# Mutating an antibody against LptA

The target is LptA from Pasteurellaceae, a protein of the lipopolysaccharide export system. The binder is an antibody Fv, with each chain numbered sequentially. All structures and binding effects described here are calculated, not measured.

Target: MKLVSNKILFLATMVLASSSAFALKDDVNQPINIVSDNQSLDMEKSVVTFTDNVVITQGSIVIKANKVVITRPAEKSGKKETVEAFGTPVTFHQQLDNGKPVDGKANKVHYDLGNEFLTLTNNAELKQLDSKINGSVITYDVKKQQLKANGNGKSRVTTVLIPSQLQQAKGK

Starting design: VH: DVQLQESGPSLVKPSQTLSLTCSVTGDSVKSGLWSWIRKFPGNRLEYMGYVMSKKNTYYNPSLKSRISITRDTSKNQYYLDLNSVTTEDTATYYCANELLDYWGQGTLVTVSA VL: DIVLTQSPATLSVTPGNSVSLSCRASQSVNNHLHWYQQKSHESPRLLIKYADTLESGIPSRFRGRGRGTRFRLSINSVETEDFGMYFCQQDFDSPLTFGGGTKLEIK

Here is the predicted structure of the unmutated complex.
Amino acid sequence: MKLVSNKILFLATMVLASSSAFALKDDVNQPINIVSDNQSLDMEKSVVTFTDNVVITQGSIVIKANKVVITRPAEKSGKKETVEAFGTPVTFHQQLDNGKPVDGKANKVHYDLGNEFLTLTNNAELKQLDSKINGSVITYDVKKQQLKANGNGKSRVTTVLIPSQLQQAKGK
Amino acid sequence: DVQLQESGPSLVKPSQTLSLTCSVTGDSVKSGLWSWIRKFPGNRLEYMGYVMSKKNTYYNPSLKSRISITRDTSKNQYYLDLNSVTTEDTATYYCANELLDYWGQGTLVTVSA
Amino acid sequence: DIVLTQSPATLSVTPGNSVSLSCRASQSVNNHLHWYQQKSHESPRLLIKYADTLESGIPSRFRGRGRGTRFRLSINSVETEDFGMYFCQQDFDSPLTFGGGTKLEIK
């Protein structure tokens, strides 16, 4: 129980550790810059759509996608923006405070700024160094610091751990 | 601002291939997910699948061996082919964009001898 | 597949009264639950996205709530234009699935 729980916690910590949570907090306060080949604005729906070769940056966060849709709710609603990205795949990159990268990919990414909740859907992968998690859906709840990966009836969650990357001391 | 319109036959014989076209205006089929959904008699909705590119498609496992979804970016259209239809494939067929916030008006396809 | 179960199947209401429709998911979909209205001979119309976010152009008498496996759509002071079918839909995991629907009809 403890040993299995520690390994699960360590993997979650290594991929989306407190450094990741701290980096996410620091990164989310930075300006959002978006570059794309085309964009359109629907003033009535308060939706901005970016198409082709889309690159989003915010601090150390880099998202690359084929299409990004940003929805801005009415200010009176009290809700925050959502970002939806689509690609083959959408890629996510972030530099943690410890200098190590976190890389993700999926065919769809949804980020809810108000709830600080990230969802990677369809062929989802999160990777740090050579360690990775694959699933049909991967979610990260920034507030709870919880990483979850789910399979579906056809595909299961897979995890690759690199033992040398899990231990600081040579251990004896 | 985005508009989708289904077209194709309203009557198909059993064992034939049902082929439908979705014409898109106000957005490009080169990017994003372009979906097909059908509604059976009795109001049951079934998500059929999507196309993003030639190598990136998704098909509902219930249809996997019979369904093909393709696109033509020069015409800004995408297509549904459903092979070996039976009377159980009688439904109203809809095309829709990636967020399912824009739908075509739907086309009823009846499979009957 | 994630099964969405809607209740009641039919709901009869006098215009001016308020109603609440239920959608239950067989497993958590977080807030990836959306609500559609479909009137006779029309295509589905998105009302609520991500459990509680009102789609542009939808009257404020519609309200969604829920997270995880239990969701509700409320309509305050039902109007005659609101009668029709209501579906919930999830896109948390593939395949995307719809509920069986609730028919809202005049009492």

The Fv sits mainly across the target's strands. Heavy-chain Leu33, Met52, Glu98 and Leu99 gather around target Phe86, while light-chain His32, Tyr50 and Phe92 cover target His110, Thr119 and their neighbours. Acidic antibody residues form salt bridges with target Lys45, Lys67, Lys79 and Lys108.

## Trial 1: heavy-chain S31Y

Ser31, in CDR-H1, hydrogen-bonds to target Asp52 and rests against target Asn66. The mutation is predicted to improve binding, and this becomes the best design so far. Tyrosine keeps a bond to Asp52 and lies against target Thr51, Asp52 and Lys67, so it probably helps by covering more surface while still offering a hydroxyl.

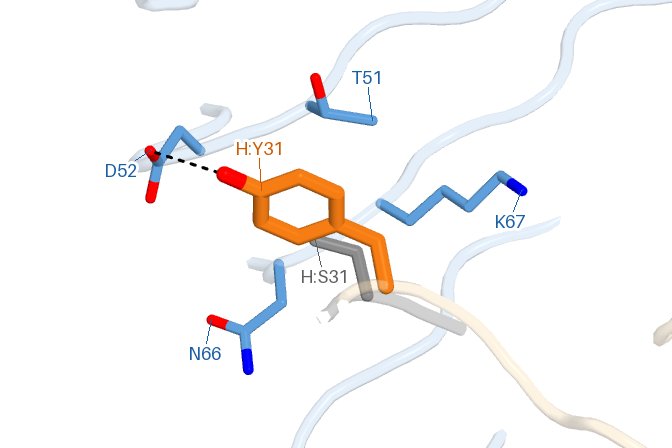
Heavy-chain S31Y near target Thr51, Asp52, Asn66 and Lys67, with the old side chain gray, the new one orange and the target blue. Only one of the repeated predictions is pictured each time, with dashes for its possible hydrogen bonds; the text goes by what most predictions agree on, which may be fewer bonds.

## Trial 2: heavy-chain Y102N, light-chain N30D+D52L+D93E

Heavy-chain Tyr102 hydrogen-bonds to target Lys45. In the light chain, Asn30 grazes target Phe117 and Thr139, Asp52 pairs with target Lys79, and Asp93 bonds to target Ser136. The calculation strongly disfavors the set and finds no reliable pose. Lost polar contacts may be responsible, but no single mutation can be blamed.

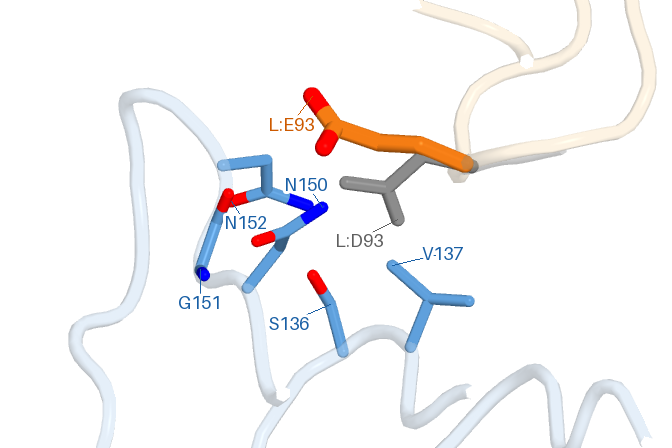
Light-chain D93E, overlaid on the earlier pose, near target Ser136 and Val137.

## Trial 3: heavy-chain L33A+M52A, light-chain D91S+S94E

Heavy-chain Leu33 and Met52 both touch target Phe86. In CDR-L3, Asp91 pairs with target Lys108 and Ser94 bonds to target Asn122. The predicted effect is strongly negative, leaving the binding geometry uncertain. The alanines would strip hydrophobic cover from Phe86 just as a salt bridge disappears, and either loss could matter.

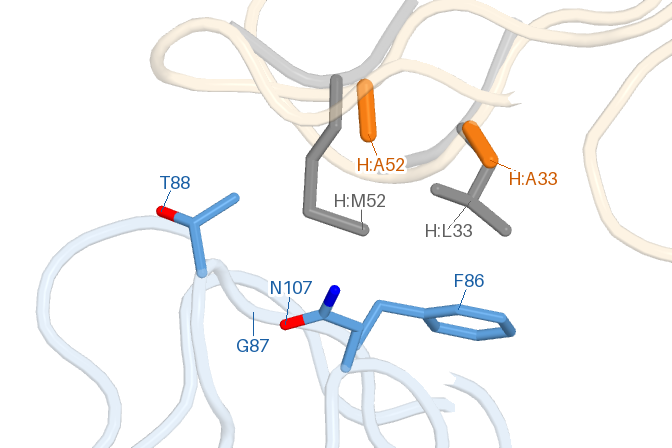
Heavy-chain L33A+M52A near target Phe86, Gly87, Thr88 and Asn107.

## Trial 4: light-chain Q27K

Gln27, in CDR-L1, has no lasting contact with the target. Predicted binding is essentially unchanged, and the mutation is not kept. Lysine finds no steady partner either.

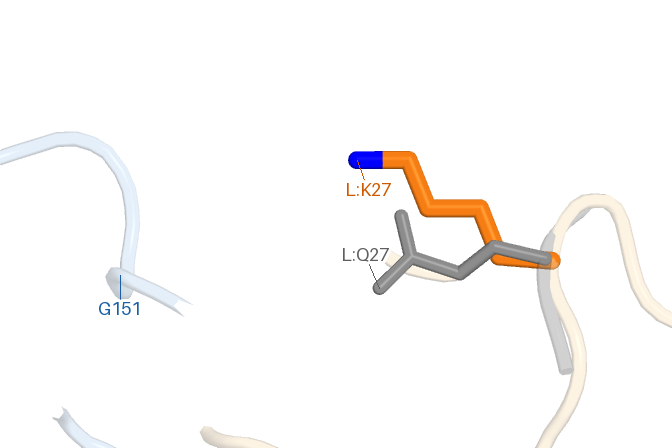
Light-chain Q27K with target Gly151.

## Trial 5: light-chain Y50K

Tyr50, in CDR-L2, lies against target Glu84 and His110 and hydrogen-bonds to both. The variant is far inferior by the score and cannot be placed with confidence. Although lysine could in principle pair with Glu84, a flexible chain is probably a poor substitute for a ring that packs and bonds at once.

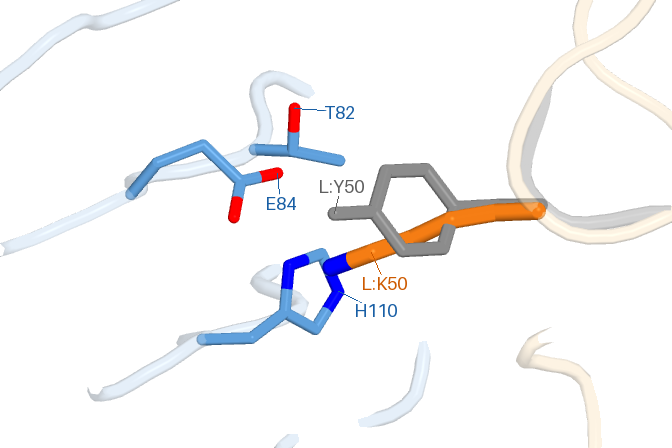
Light-chain Y50K, overlaid on the earlier pose, near target Thr82, Glu84 and His110.

## Trial 6: light-chain S94Y

Ser94 hydrogen-bonds to target Asn122. The predicted effect is positive, so Tyr94 joins heavy-chain Tyr31 in the best design so far. The ring gives up that bond but settles against target Thr121 and Asn122, and the backbone of light-chain Phe92 gains a bond to Thr121. A closer fit of CDR-L3 likely outweighs the loss.

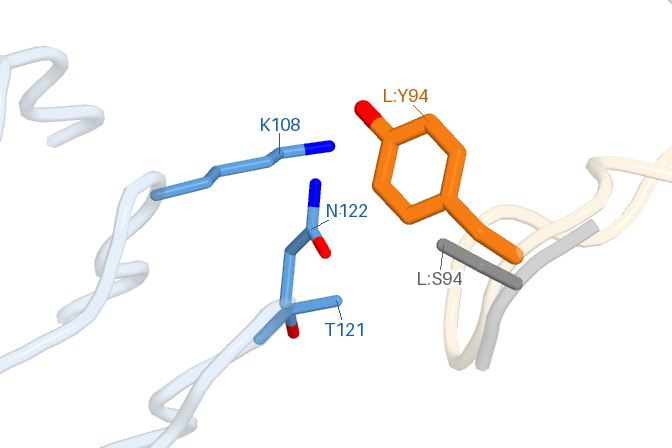
Light-chain S94Y near target Lys108, Thr121 and Asn122.

## Trial 7: heavy-chain D27R+D101E, light-chain S56N+D91N

Heavy-chain Asp27 pairs with target Lys67, while heavy-chain Asp101 has no steady contact. Light-chain Ser56 bonds to the backbone of target Glu44, and light-chain Asp91 pairs with target Lys108. Together the mutations are predicted to impair binding severely, and no dependable pose emerges. Removing two salt bridges and putting arginine beside a lysine is a plausible cause.

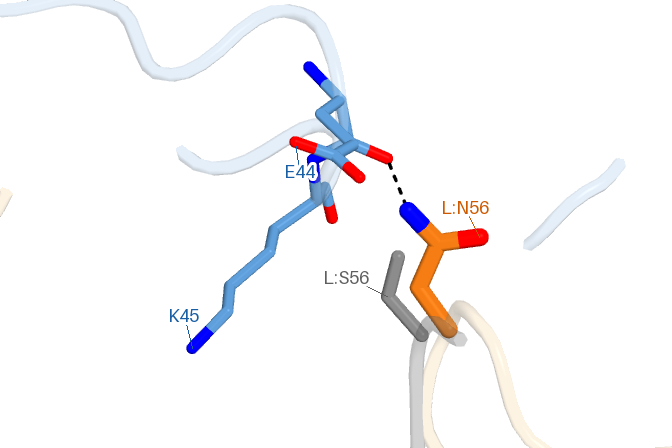
Light-chain S56N near target Glu44 and Lys45.

## Trial 8: heavy-chain Y31I+Y102E, light-chain N30T+S56R

Heavy-chain Tyr31 and Tyr102 bond to target Asp52 and Lys45, respectively. Light-chain Asn30 brushes target Phe117, and light-chain Ser56 bonds to the target's Glu44 backbone. The combination is disfavored by the calculation and set aside.

New contacts do form: heavy-chain Glu102 pairs with Lys45, light-chain Thr30 meets Phe117, and light-chain Arg56 bonds to the target backbone at Lys45, Arg72 and Pro73. Heavy-chain Ile31, however, loses the Asp52 bond, which may contribute. More contacts need not mean a better design.

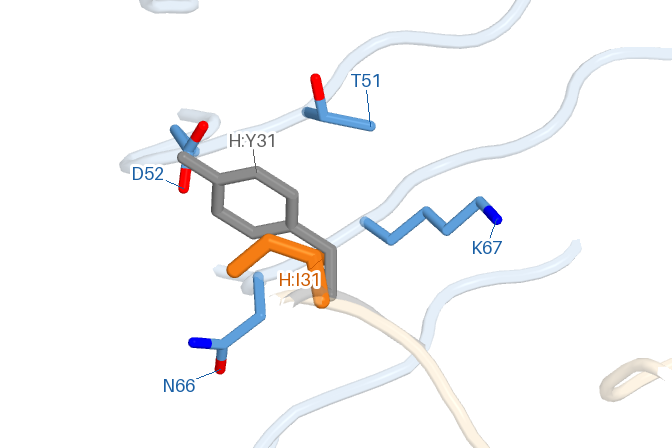
Heavy-chain Y31I near target Thr51, Asp52, Asn66 and Lys67.

## Trial 9: light-chain D91S

Asp91 forms the salt bridge to target Lys108. This variant is inferior by the score and is dropped. Serine is short and uncharged and hardly reaches the lysine, suggesting that the charge pair matters. Its loss may also explain part of trials 3 and 7.

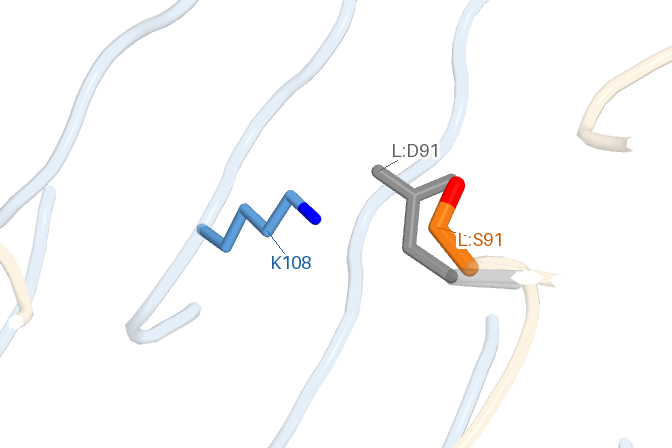
Light-chain D91S with target Lys108.

## Trial 10: light-chain N30E

Asn30 only skims target Phe117 and Thr139. The predicted effect is neutral, so asparagine stays. Glutamate likewise just grazes Phe117 and forms no salt bridge.

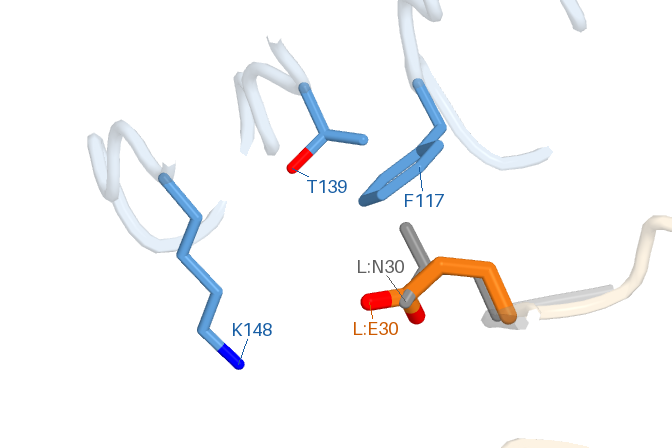
Light-chain N30E near target Phe117, Thr139 and Lys148.

## Trial 11: light-chain V29I

Val29, in CDR-L1, makes no persistent target contact. The calculation has no real preference, and valine remains. Isoleucine's extra carbon brings no new contact.

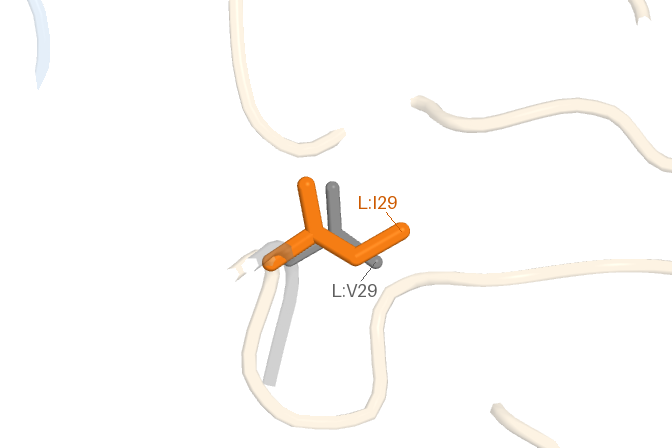
Light-chain V29I, with no target residue close enough to draw.

## Trial 12: light-chain N31R

Asn31 hydrogen-bonds to target Asp112. The variant is about level by the score and is not adopted. Arginine only brushes target Asp112 and Asn115, so the opposite charges yield no salt bridge and the original bond looks dispensable.

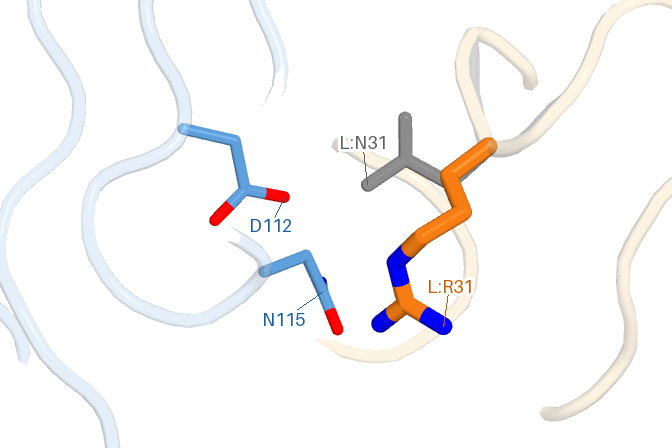
Light-chain N31R near target Asp112 and Asn115.

## Trial 13: heavy-chain Y31L

Tyr31 covers target Thr51, Asp52 and Lys67 and bonds to Asp52. Leucine is predicted to impair binding and is rejected. It touches all three residues, plus target Asn66, but like isoleucine has no side-chain group to bond with Asp52. Hydrophobic bulk alone seems a poor match for this polar patch.

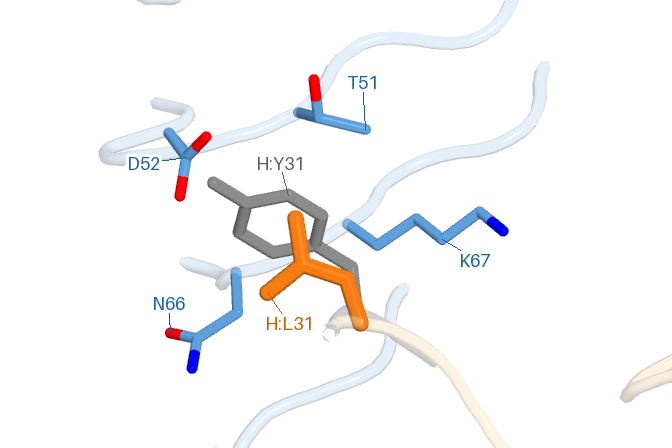
Heavy-chain Y31L near target Thr51, Asp52, Asn66 and Lys67.

## Trial 14: light-chain H32F

His32 rests on target His110 and Thr119. Predicted binding hardly moves, and histidine is retained. Phenylalanine covers the same residues, so either ring appears to serve, even though light-chain Asn31 and Phe92 lose hydrogen bonds.

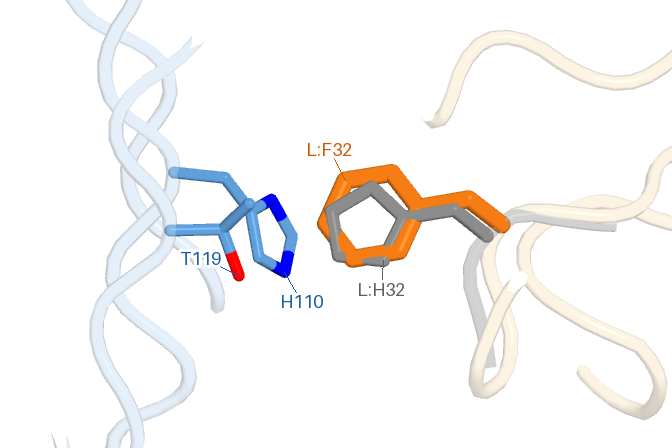
Light-chain H32F near target His110 and Thr119.

## Trial 15: heavy-chain Y31S+L33M+S53G, light-chain N30E

In the heavy chain, Tyr31 bonds to target Asp52, Leu33 touches target Phe86, and Ser53 grazes target Thr88. Light-chain Asn30 skims target Phe117. The calculation favors this set, and all four mutations are carried forward.

Heavy-chain Ser31 keeps an Asp52 bond, Met33 sits on Phe86, Met52 regains contact with that ring, and Gly53 remains marginal. Light-chain Glu30 now rests against Phe117. Better packing around Phe86 may explain the gain, since serine trailed tyrosine in trial 1 and N30E alone was neutral, but the contributions cannot be separated.

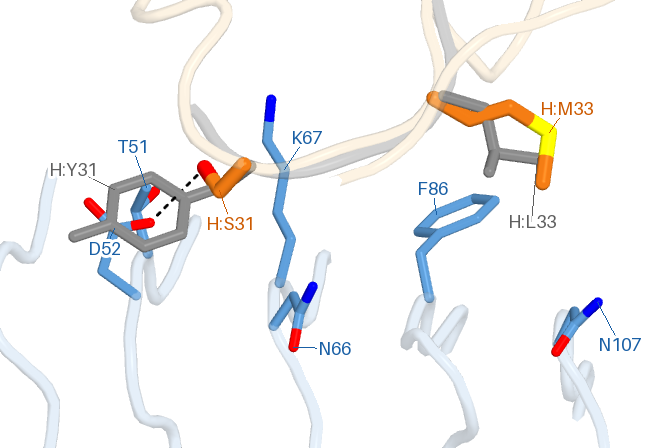
Heavy-chain Y31S+L33M near target Thr51, Asp52, Asn66, Lys67, Phe86 and Asn107.

## The resulting design

The best design overall comes from trial 15 and differs from the start by heavy-chain L33M+S53G and light-chain N30E+S94Y. It is far superior to the start by the score, and its interface is predicted with confidence.

Final design: VH: DVQLQESGPSLVKPSQTLSLTCSVTGDSVKSGMWSWIRKFPGNRLEYMGYVMGKKNTYYNPSLKSRISITRDTSKNQYYLDLNSVTTEDTATYYCANELLDYWGQGTLVTVSA VL: DIVLTQSPATLSVTPGNSVSLSCRASQSVENHLHWYQQKSHESPRLLIKYADTLESGIPSRFRGRGRGTRFRLSINSVETEDFGMYFCQQDFDYPLTFGGGTKLEIK

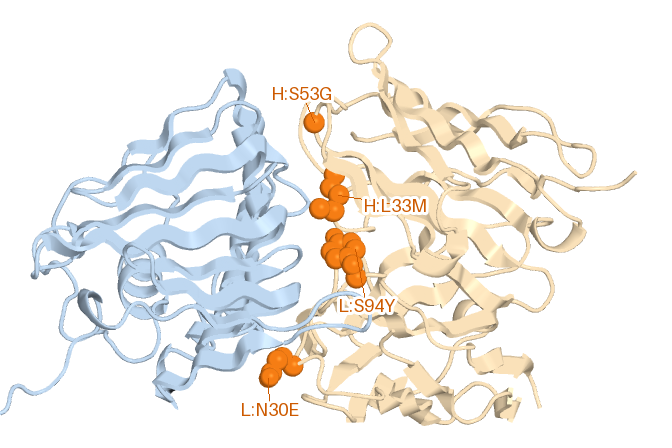
The final complex, with the target pale blue, the binder pale orange and side chains that differ from the start as orange spheres.

## What this target wants

The predictions favor rings lying across the target's strands: light-chain Tyr50 on target Glu84 and His110, and light-chain Tyr94 on target Thr121 and Asn122. Light-chain position 32 accepts histidine or phenylalanine.

They also favor an acid at light-chain position 91, facing target Lys108, and a hydroxyl-bearing serine or tyrosine at heavy-chain position 31, facing target Asp52. Sizeable hydrophobic residues at heavy-chain positions 33 and 52, around target Phe86, and heavy-chain Asp27, opposite target Lys67, seem worth keeping, though that evidence comes only from combined mutations.

Avoid lysine at light-chain position 50, loss of the Lys108 salt bridge, and purely aliphatic residues at heavy-chain position 31. The single mutations tried at light-chain positions 27, 29, 30 and 31 make little predicted difference.